A glutamate on a strand of peptide deformylase stands out in this binding site, where several aromatic residues of a 68-residue minibinder gather around it. Every structure and binding outcome here is computed, not measured.

Target: MALLPILCFPDPRLHKVAQPVKQVDARIRKQIEDMFETMYDANGIGLAATQVDFHERLIVIDVSQDRDQPLVLINPELVWASDEKQVGEEGCLSVPGIYDGVERSTTVKVKALDENGASREIEAEGLLAICIQHEMDHLMGKVFVEYLSPLKRNRIKTKLVKMQKQAAH

Starting binder: QSKLIKIKIDGKDVYVQHYREDGVDYYYYYRRISKNDPTLFLLFSYYTVKDGKPKKHQGFYTVRLKLQ

Backbone model:
């Protein structure tokens, strides 16, 4: 098992659109294992494969307080999203130290494959619904800062680039 | 930083931080997220109260906080 490097905004690889997983095999199951280890080590509740420079539609999530309810979503598709929406503050492992309000549907239904390649549907609400929508944006090459004004986005970009340079020394 | 008040929700420790800005009260609900760093917390919900009317928000981010 290995920790994967997490890409940070404004890294252009975060904007790549993930391709579907063609087959859930040992390669994919190893990637899942490494993504969970990476997510737990970084103290995250969700991680999309795009964030670790793997450009296939793969998400790992664990929103449980005891961090013992891992959820895998392979080739996730929104089947339905509620018209009821809410705005909540979100952060991201790829945008460290930054959080802001993002509008999300309060309830979603998602069709996806599990780690064995079996199809499933999940109806999610609350924190899980918000997390699923956040992670699915990453697979489309989107980060939540894309919803902010250009001025605010540029200030975040400058801050994160400066932080990365300081960490390298 | 504002004081964190420890409470129990469903038998689990939850930490609440309150502050008021521009006539709005904010109640941020955190839980611990790291076994190795006791200063790391996950926001998982918060409320805003304006003119006596509470509104619940779902959100998430990790933040460093110190307990008093």
């Amino acid at each position: 098992m290995a920790l994967l490097p997490i890409l940070c905004f404004p890294d252009p690889r975060l904007h790549k659109v993930a391709q579907p997983v063609k087959q859930v095999d040992a390669r994919i199951r190893k990637q899942i294992e490494d993504m969970f280890e990476t997510m737990y080590d970084a103290n995250g509740i969700g991680l999309a494969a795009t964030q670790v420079d793997f450009h296939e539609r793969l998400i790992v999530i664990d929103v449980s307080q005891d961090r013992d309810q891992p959820l895998v979503l392979i080739n996730p598709e929104l089947v339905w999203a509620s018209d009821e929406k809410q705005v909540g503050e979100e952060g991201c492992l790829s945008v460290p130290g930054i959080y802001d309000g993002v509008e999300r549907s309060t309830t979603v239904k998602v069709k996806a494959l599990d780690e064995n390649g079996a199809s499933r549907e999940i109806e999610a609400e609350g924190l899980l619904a918000i997390c699923i929508q956040h992670e699915m944006d990453h697979l489309m090459g989107k980060v939540f800062v894309e919803y902010l004004s250009p001025l605010k986005r540029n200030r975040i970009k400058t801050k994160l680039v400066k932080m990365q340079k300081q960490a390298a020394h | 930083q504002s004081k964190l008040i420890k409470i129990k929700i469903d038998g689990k420790d939850v930490y609440v931080q309150h502050y008021r800005e521009d006539g709005v009260d904010y109640y941020y609900y955190y839980r611990r997220i790291s076994k190795n760093d006791p200063t790391l917390f996950l926001l998982f919900s918060y409320y805003t109260v304006k003119d006596g009317k509470p509104k619940k928000h779902q959100g998430f981010y990790t933040v460093r906080l110190k307990l008093q």

That glutamate is the target's E89. Each candidate swaps binder residues in the working design, the best so far, and is compared with it.

## Candidate 1

After Y28→Q/Y46→Q, how well is this binder expected to bind?

Prediction: Probably less well than before. Both tyrosines lie against target E89, Y28 hydrogen-bonding to it and Y46 to its backbone. Glutamine can hydrogen-bond too, so the loss of the rings may matter, but the candidate's placement is uncertain.

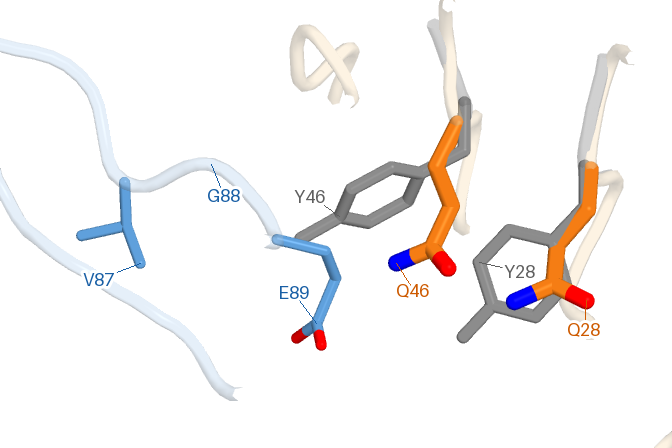
Y28→Q/Y46→Q beside target V87, G88 and E89, with old side chains gray, new ones orange and target residues blue. Each close-up shows one of several predicted models, with close polar atoms joined by dashes; some don't hold up in repeat predictions, and the text doesn't count them.

## Candidate 2

Does Q58→P/Y61→G make the binder less effective?

Prediction: Yes, far less, with no reliable binding geometry. Q58 makes a backbone hydrogen bond to target Q86, and Y61 rests on target E89 and Y99. Proline lacks a backbone NH and glycine is very flexible, so either could unsettle its strand.

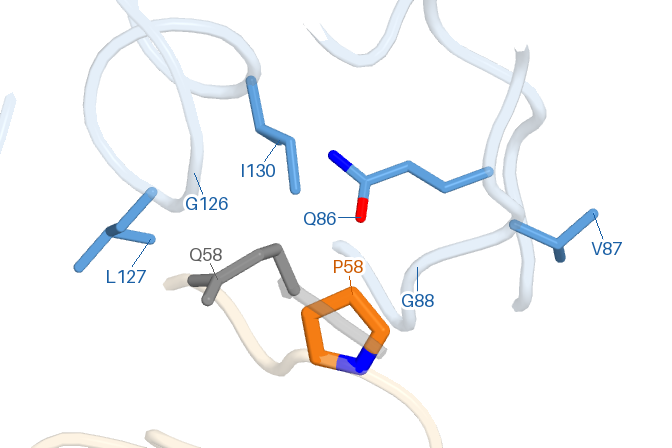
Q58→P near target Q86, G126, L127 and I130.

## Candidate 3

Is F44→W/Q58→Y an improvement over the working design?

Prediction: Yes, and both swaps carry forward. Y58 keeps the backbone bond to target Q86 and lies against G126 and L127, giving up glutamine's I130 contact and hydrogen bond to L127. W44, like F44, only grazes L127. Binder Y46 gains a hydrogen bond to target V87, while binder T62 loses one to N43. The tyrosine ring may suit this nonpolar patch, though neither swap is tested alone.

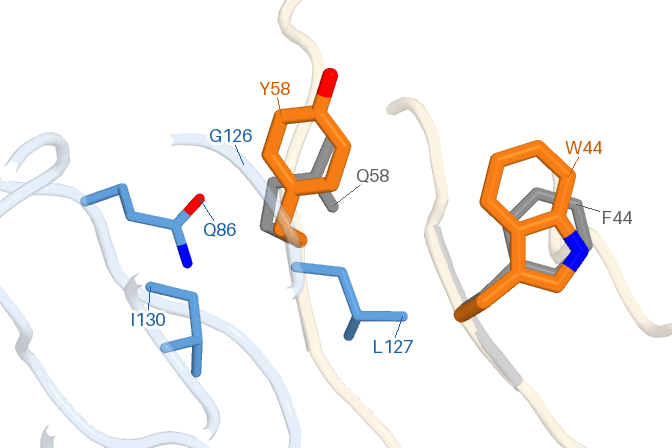
F44→W/Q58→Y near target Q86, G126, L127 and I130.

## Candidate 4

Suppose you might order Y28→E/R31→V. Should it bind better or worse?

Prediction: Much worse, and its position on the target is unresolved. E28 would put a negative charge beside target E89. Valine cannot replace R31's hydrogen bonds to the backbone of target V63 and S64. Either could be costly.

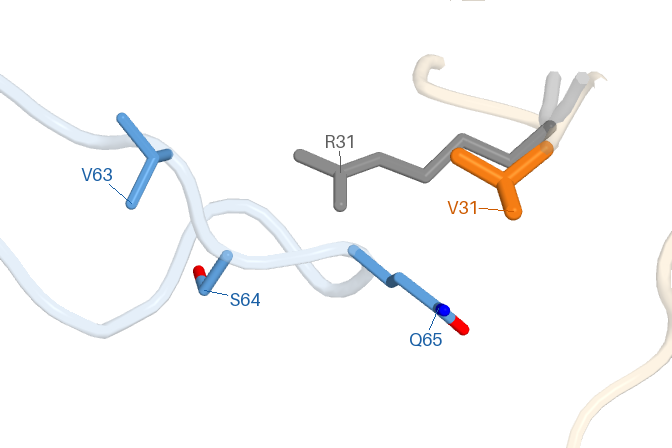
R31→V beside target V63, S64 and Q65.

## Candidate 5

Would K12→L/R31→M hurt the binder's grip?

Prediction: Yes, severely. K12 forms a salt bridge with target D66, and R31 hydrogen-bonds to the same loop. No dependable complex emerges, plausibly because the replacements offer bulk without charge or hydrogen-bond donors.

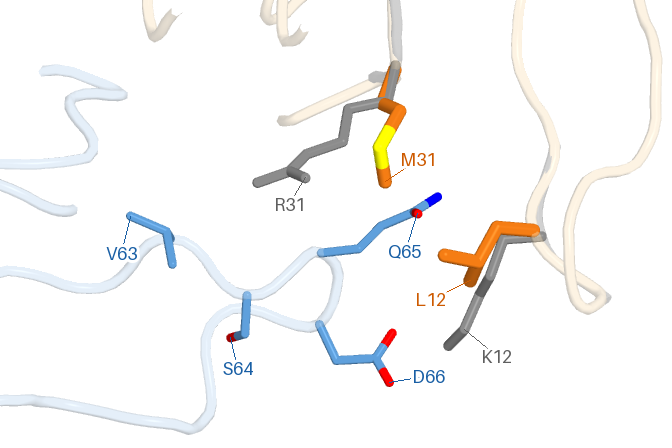
K12→L/R31→M overlaid on the earlier design's pose, beside target V63 through D66.

## Candidate 6

With L43→H, how well should the binder bind?

Prediction: Probably better, so H43 stays. Both side chains merely brush target E89. Binder W44 settles against target L127, while binder R31 loses its bond to S64 and binder Y46 its packing against G88 and E89. These contacts do not clearly explain the gain.

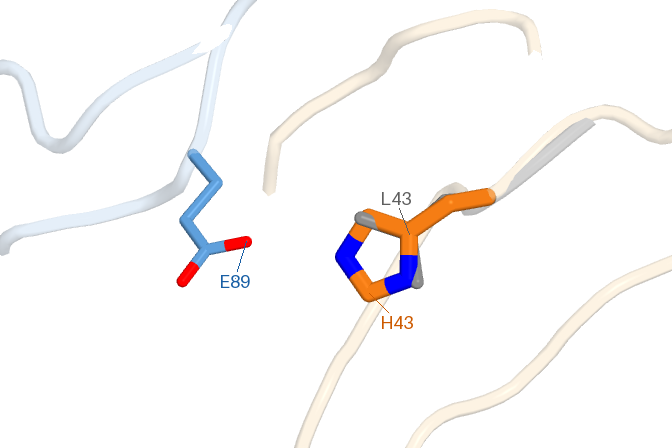
L43→H near target E89.

## Candidate 7

Does Y28→K/N36→K/W44→F render the binder less effective?

Prediction: No, more effective, and all three swaps join the working design. K28 trades tyrosine's hydrogen bond and packing for a salt bridge with target E89. K36, at a loop position previously without steady contact, pairs with target D41. The restored F44 only skims target L127, while binder R31 regains its S64 bond and binder Y46 its E89 packing. Charge pairing probably helps, but the contributions cannot be separated.

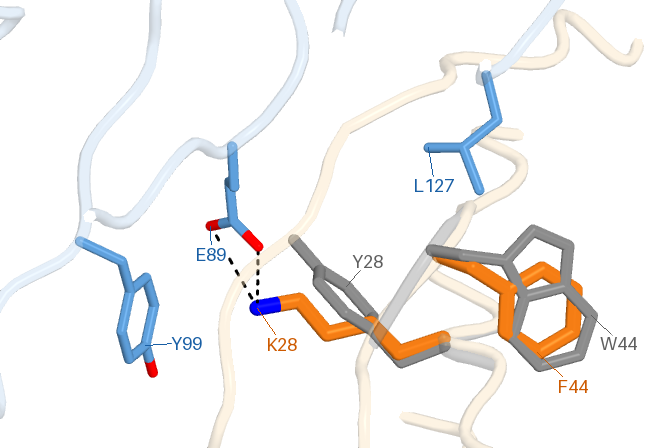
Y28→K/W44→F with target E89, Y99 and L127.

## Candidate 8

Does Y27→F improve on the working design?

Prediction: No, it is a step backward. The swap removes a hydroxyl, but neither ring touches the target consistently, so contacts leave the drop unexplained.

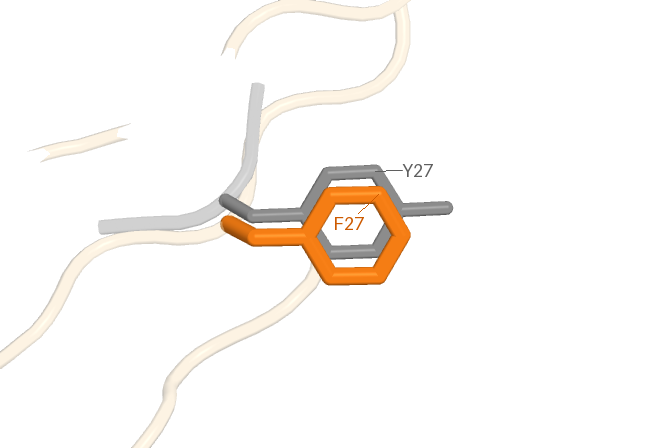
Y27→F, with no target residue close enough to draw.

## Candidate 9

Before ordering S34→H/Y58→Q/F60→N, should you expect better or worse binding?

Prediction: Far worse, with no trustworthy placement. F60 nestles among target I45, L127, I130, C131 and H134, a largely nonpolar pocket that small, polar asparagine probably fills poorly. However, Y58's ring also goes, as does S34 at the fringe of target N43, so blame is uncertain.

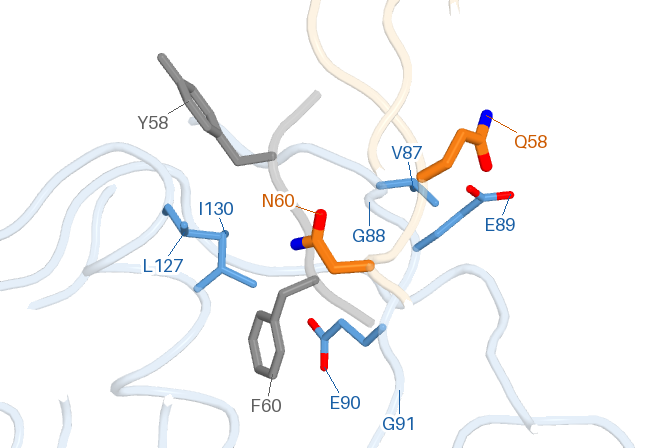
Y58→Q/F60→N overlaid on the earlier design's pose, near target E89, G91, L127 and I130.

## Candidate 10

Would R31→T/Y61→W/T62→D loosen the binder's hold?

Prediction: Yes, greatly, and the new contacts are unclear. Threonine is probably too short for R31's bonds to target V63 and S64. Tryptophan enlarges the ring against target E89 and Y99, and aspartate adds charge where T62 grazes target N43.

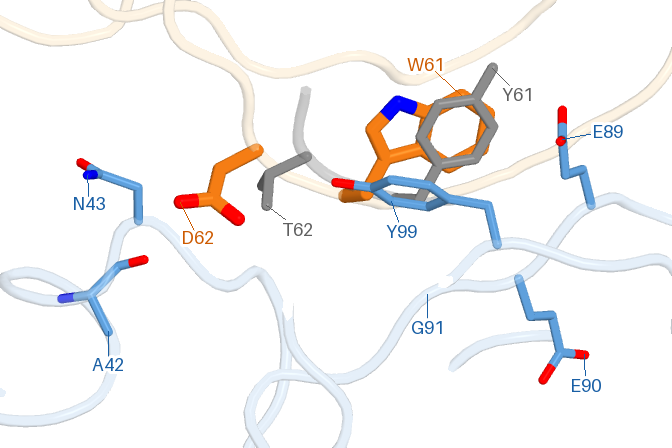
Y61→W/T62→D near target N43, E89 and Y99.

## Candidate 11

After R31→W/Y61→F, how well is the binder likely to bind?

Prediction: Probably far less well, without a settled pose. Phenylalanine keeps the ring that meets target E89 and Y99, whereas tryptophan removes the flexible, charged group reaching target V63 and S64. That makes R31→W the likelier culprit, though unproven.

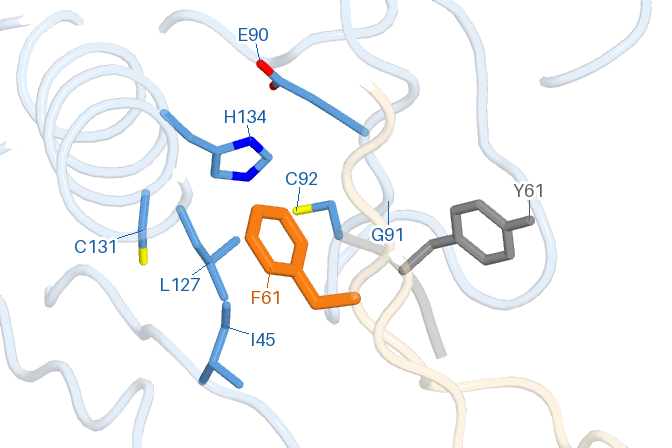
Y61→F with target residues including E90, G91 and C92.

## Candidate 12

Does Y46→R make the binder less effective?

Prediction: No, about equally effective, and the working design keeps Y46. Arginine replaces ring packing against target E89 with a salt bridge, while binder H57 exchanges its hydrogen bond to target V87 for contact with Q86. The trades appear to balance.

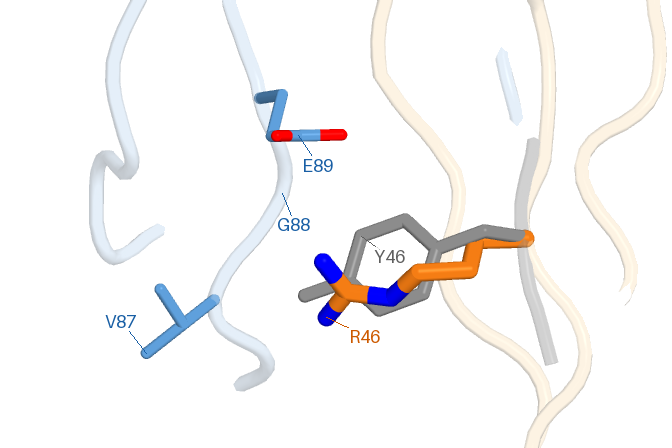
Y46→R beside target V87, G88 and E89.

## Candidate 13

Is K36→Y/G59→N an improvement?

Prediction: No, a large step backward, with no clear docking arrangement. Tyrosine cannot keep K36's salt bridge to target D41. G59 lightly touches target G88, E89, L127 and I130, where a side chain may not fit.

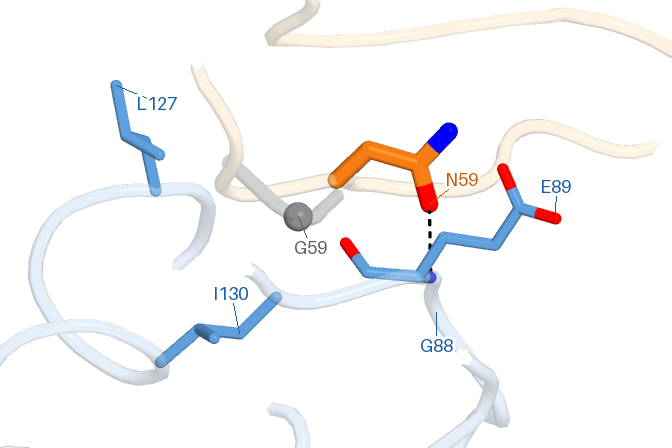
G59→N among target G88, E89, L127 and I130.

## Candidate 14

If you order R31→V/F60→Y, is binding likely to rise or fall?

Prediction: It falls sharply, and the bound structure is uncertain. Valine gives up arginine's bonds to target V63 and S64, while tyrosine could bury a hydroxyl near target I130 and C131. R31→V also appears in candidate 4, so the hydroxyl's own cost is unknown.

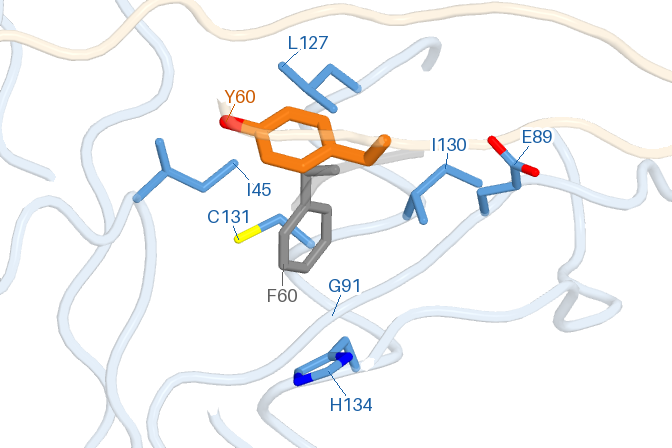
F60→Y overlaid on the earlier design's pose, among target I45, L127, I130, C131 and H134.

## Candidate 15

Would L42→F/Y46→R/H57→D weaken the grip?

Prediction: Yes, markedly, leaving no convincing fit. Y46→R alone is neutral, which points toward the other swaps or the combination. Phenylalanine may crowd target I45, where L42 rests, and aspartate may lose H57's hydrogen bond to the backbone of target V87.

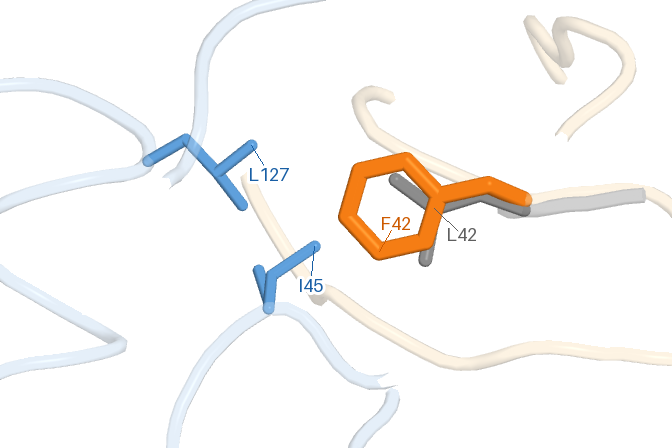
L42→F overlaid on the earlier design's pose, near target I45 and L127.

## Candidate 16

After K12→A/H57→Y/Y58→Q, how well should the binder bind?

Prediction: Probably less well. A12 still touches target Q65 but loses the D66 salt bridge. Y57 drops the bond to target V87, and Q58 keeps target Q86 and G126 but loses L127. Binder R31 gains a hydrogen bond to Q65 as binder D13 loses one, and binder Y46 stops packing against E89. The losses plausibly add up.

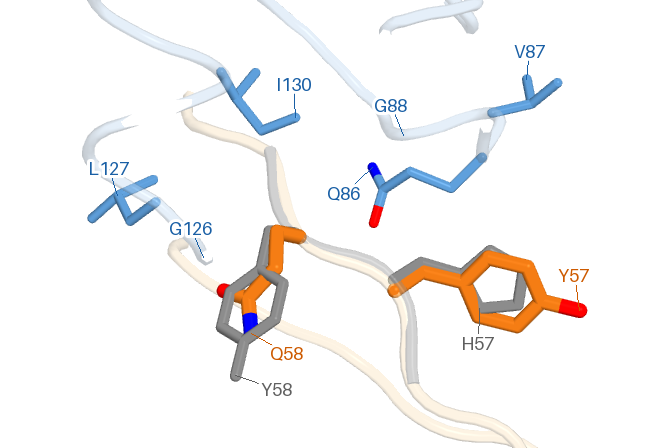
H57→Y/Y58→Q near target Q86, V87, G126 and L127.

## What the target wants

The best design overall is candidate 7, predicted to bind far better than the start and differing from it by Y28→K/N36→K/L43→H/Q58→Y.

Final binder: QSKLIKIKIDGKDVYVQHYREDGVDYYKYYRRISKKDPTLFLHFSYYTVKDGKPKKHYGFYTVRLKLQ

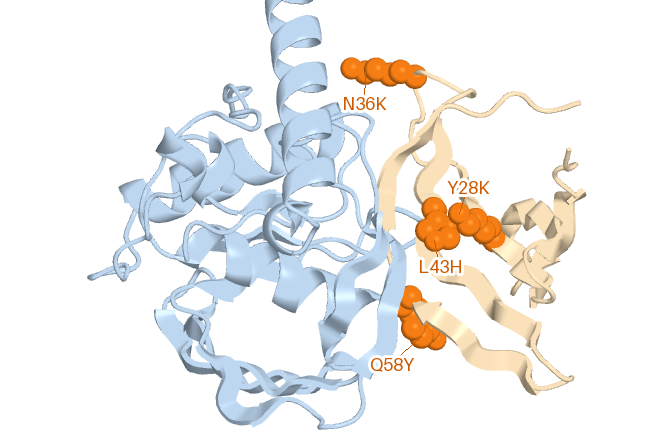
The final complex, with the target pale blue, the binder pale orange and side chains that differ from the start as orange spheres.

The predictions favor a nonpolar center, with binder F60 in the pocket and its backbone paired with target E89 and G91. Around it, they favor leucine at 42 against target I45, tyrosine at 58 against target L127, and tyrosine at 61 against target E89 and Y99. Position 46 accepts tyrosine or arginine, and histidine beats leucine at 43 for unclear reasons.

They also favor binder lysines at 12, 28 and 36, facing target D66, E89 and D41 respectively, with binder R31 and H57 hydrogen-bonding to the target's backbone.

They argue against replacing binder R31, F60 or Y27, enlarging G59, placing an acid opposite target E89, or putting proline or glycine into the contacting strands. Except for Y27, these cautions rest on combined swaps, so each is an inference.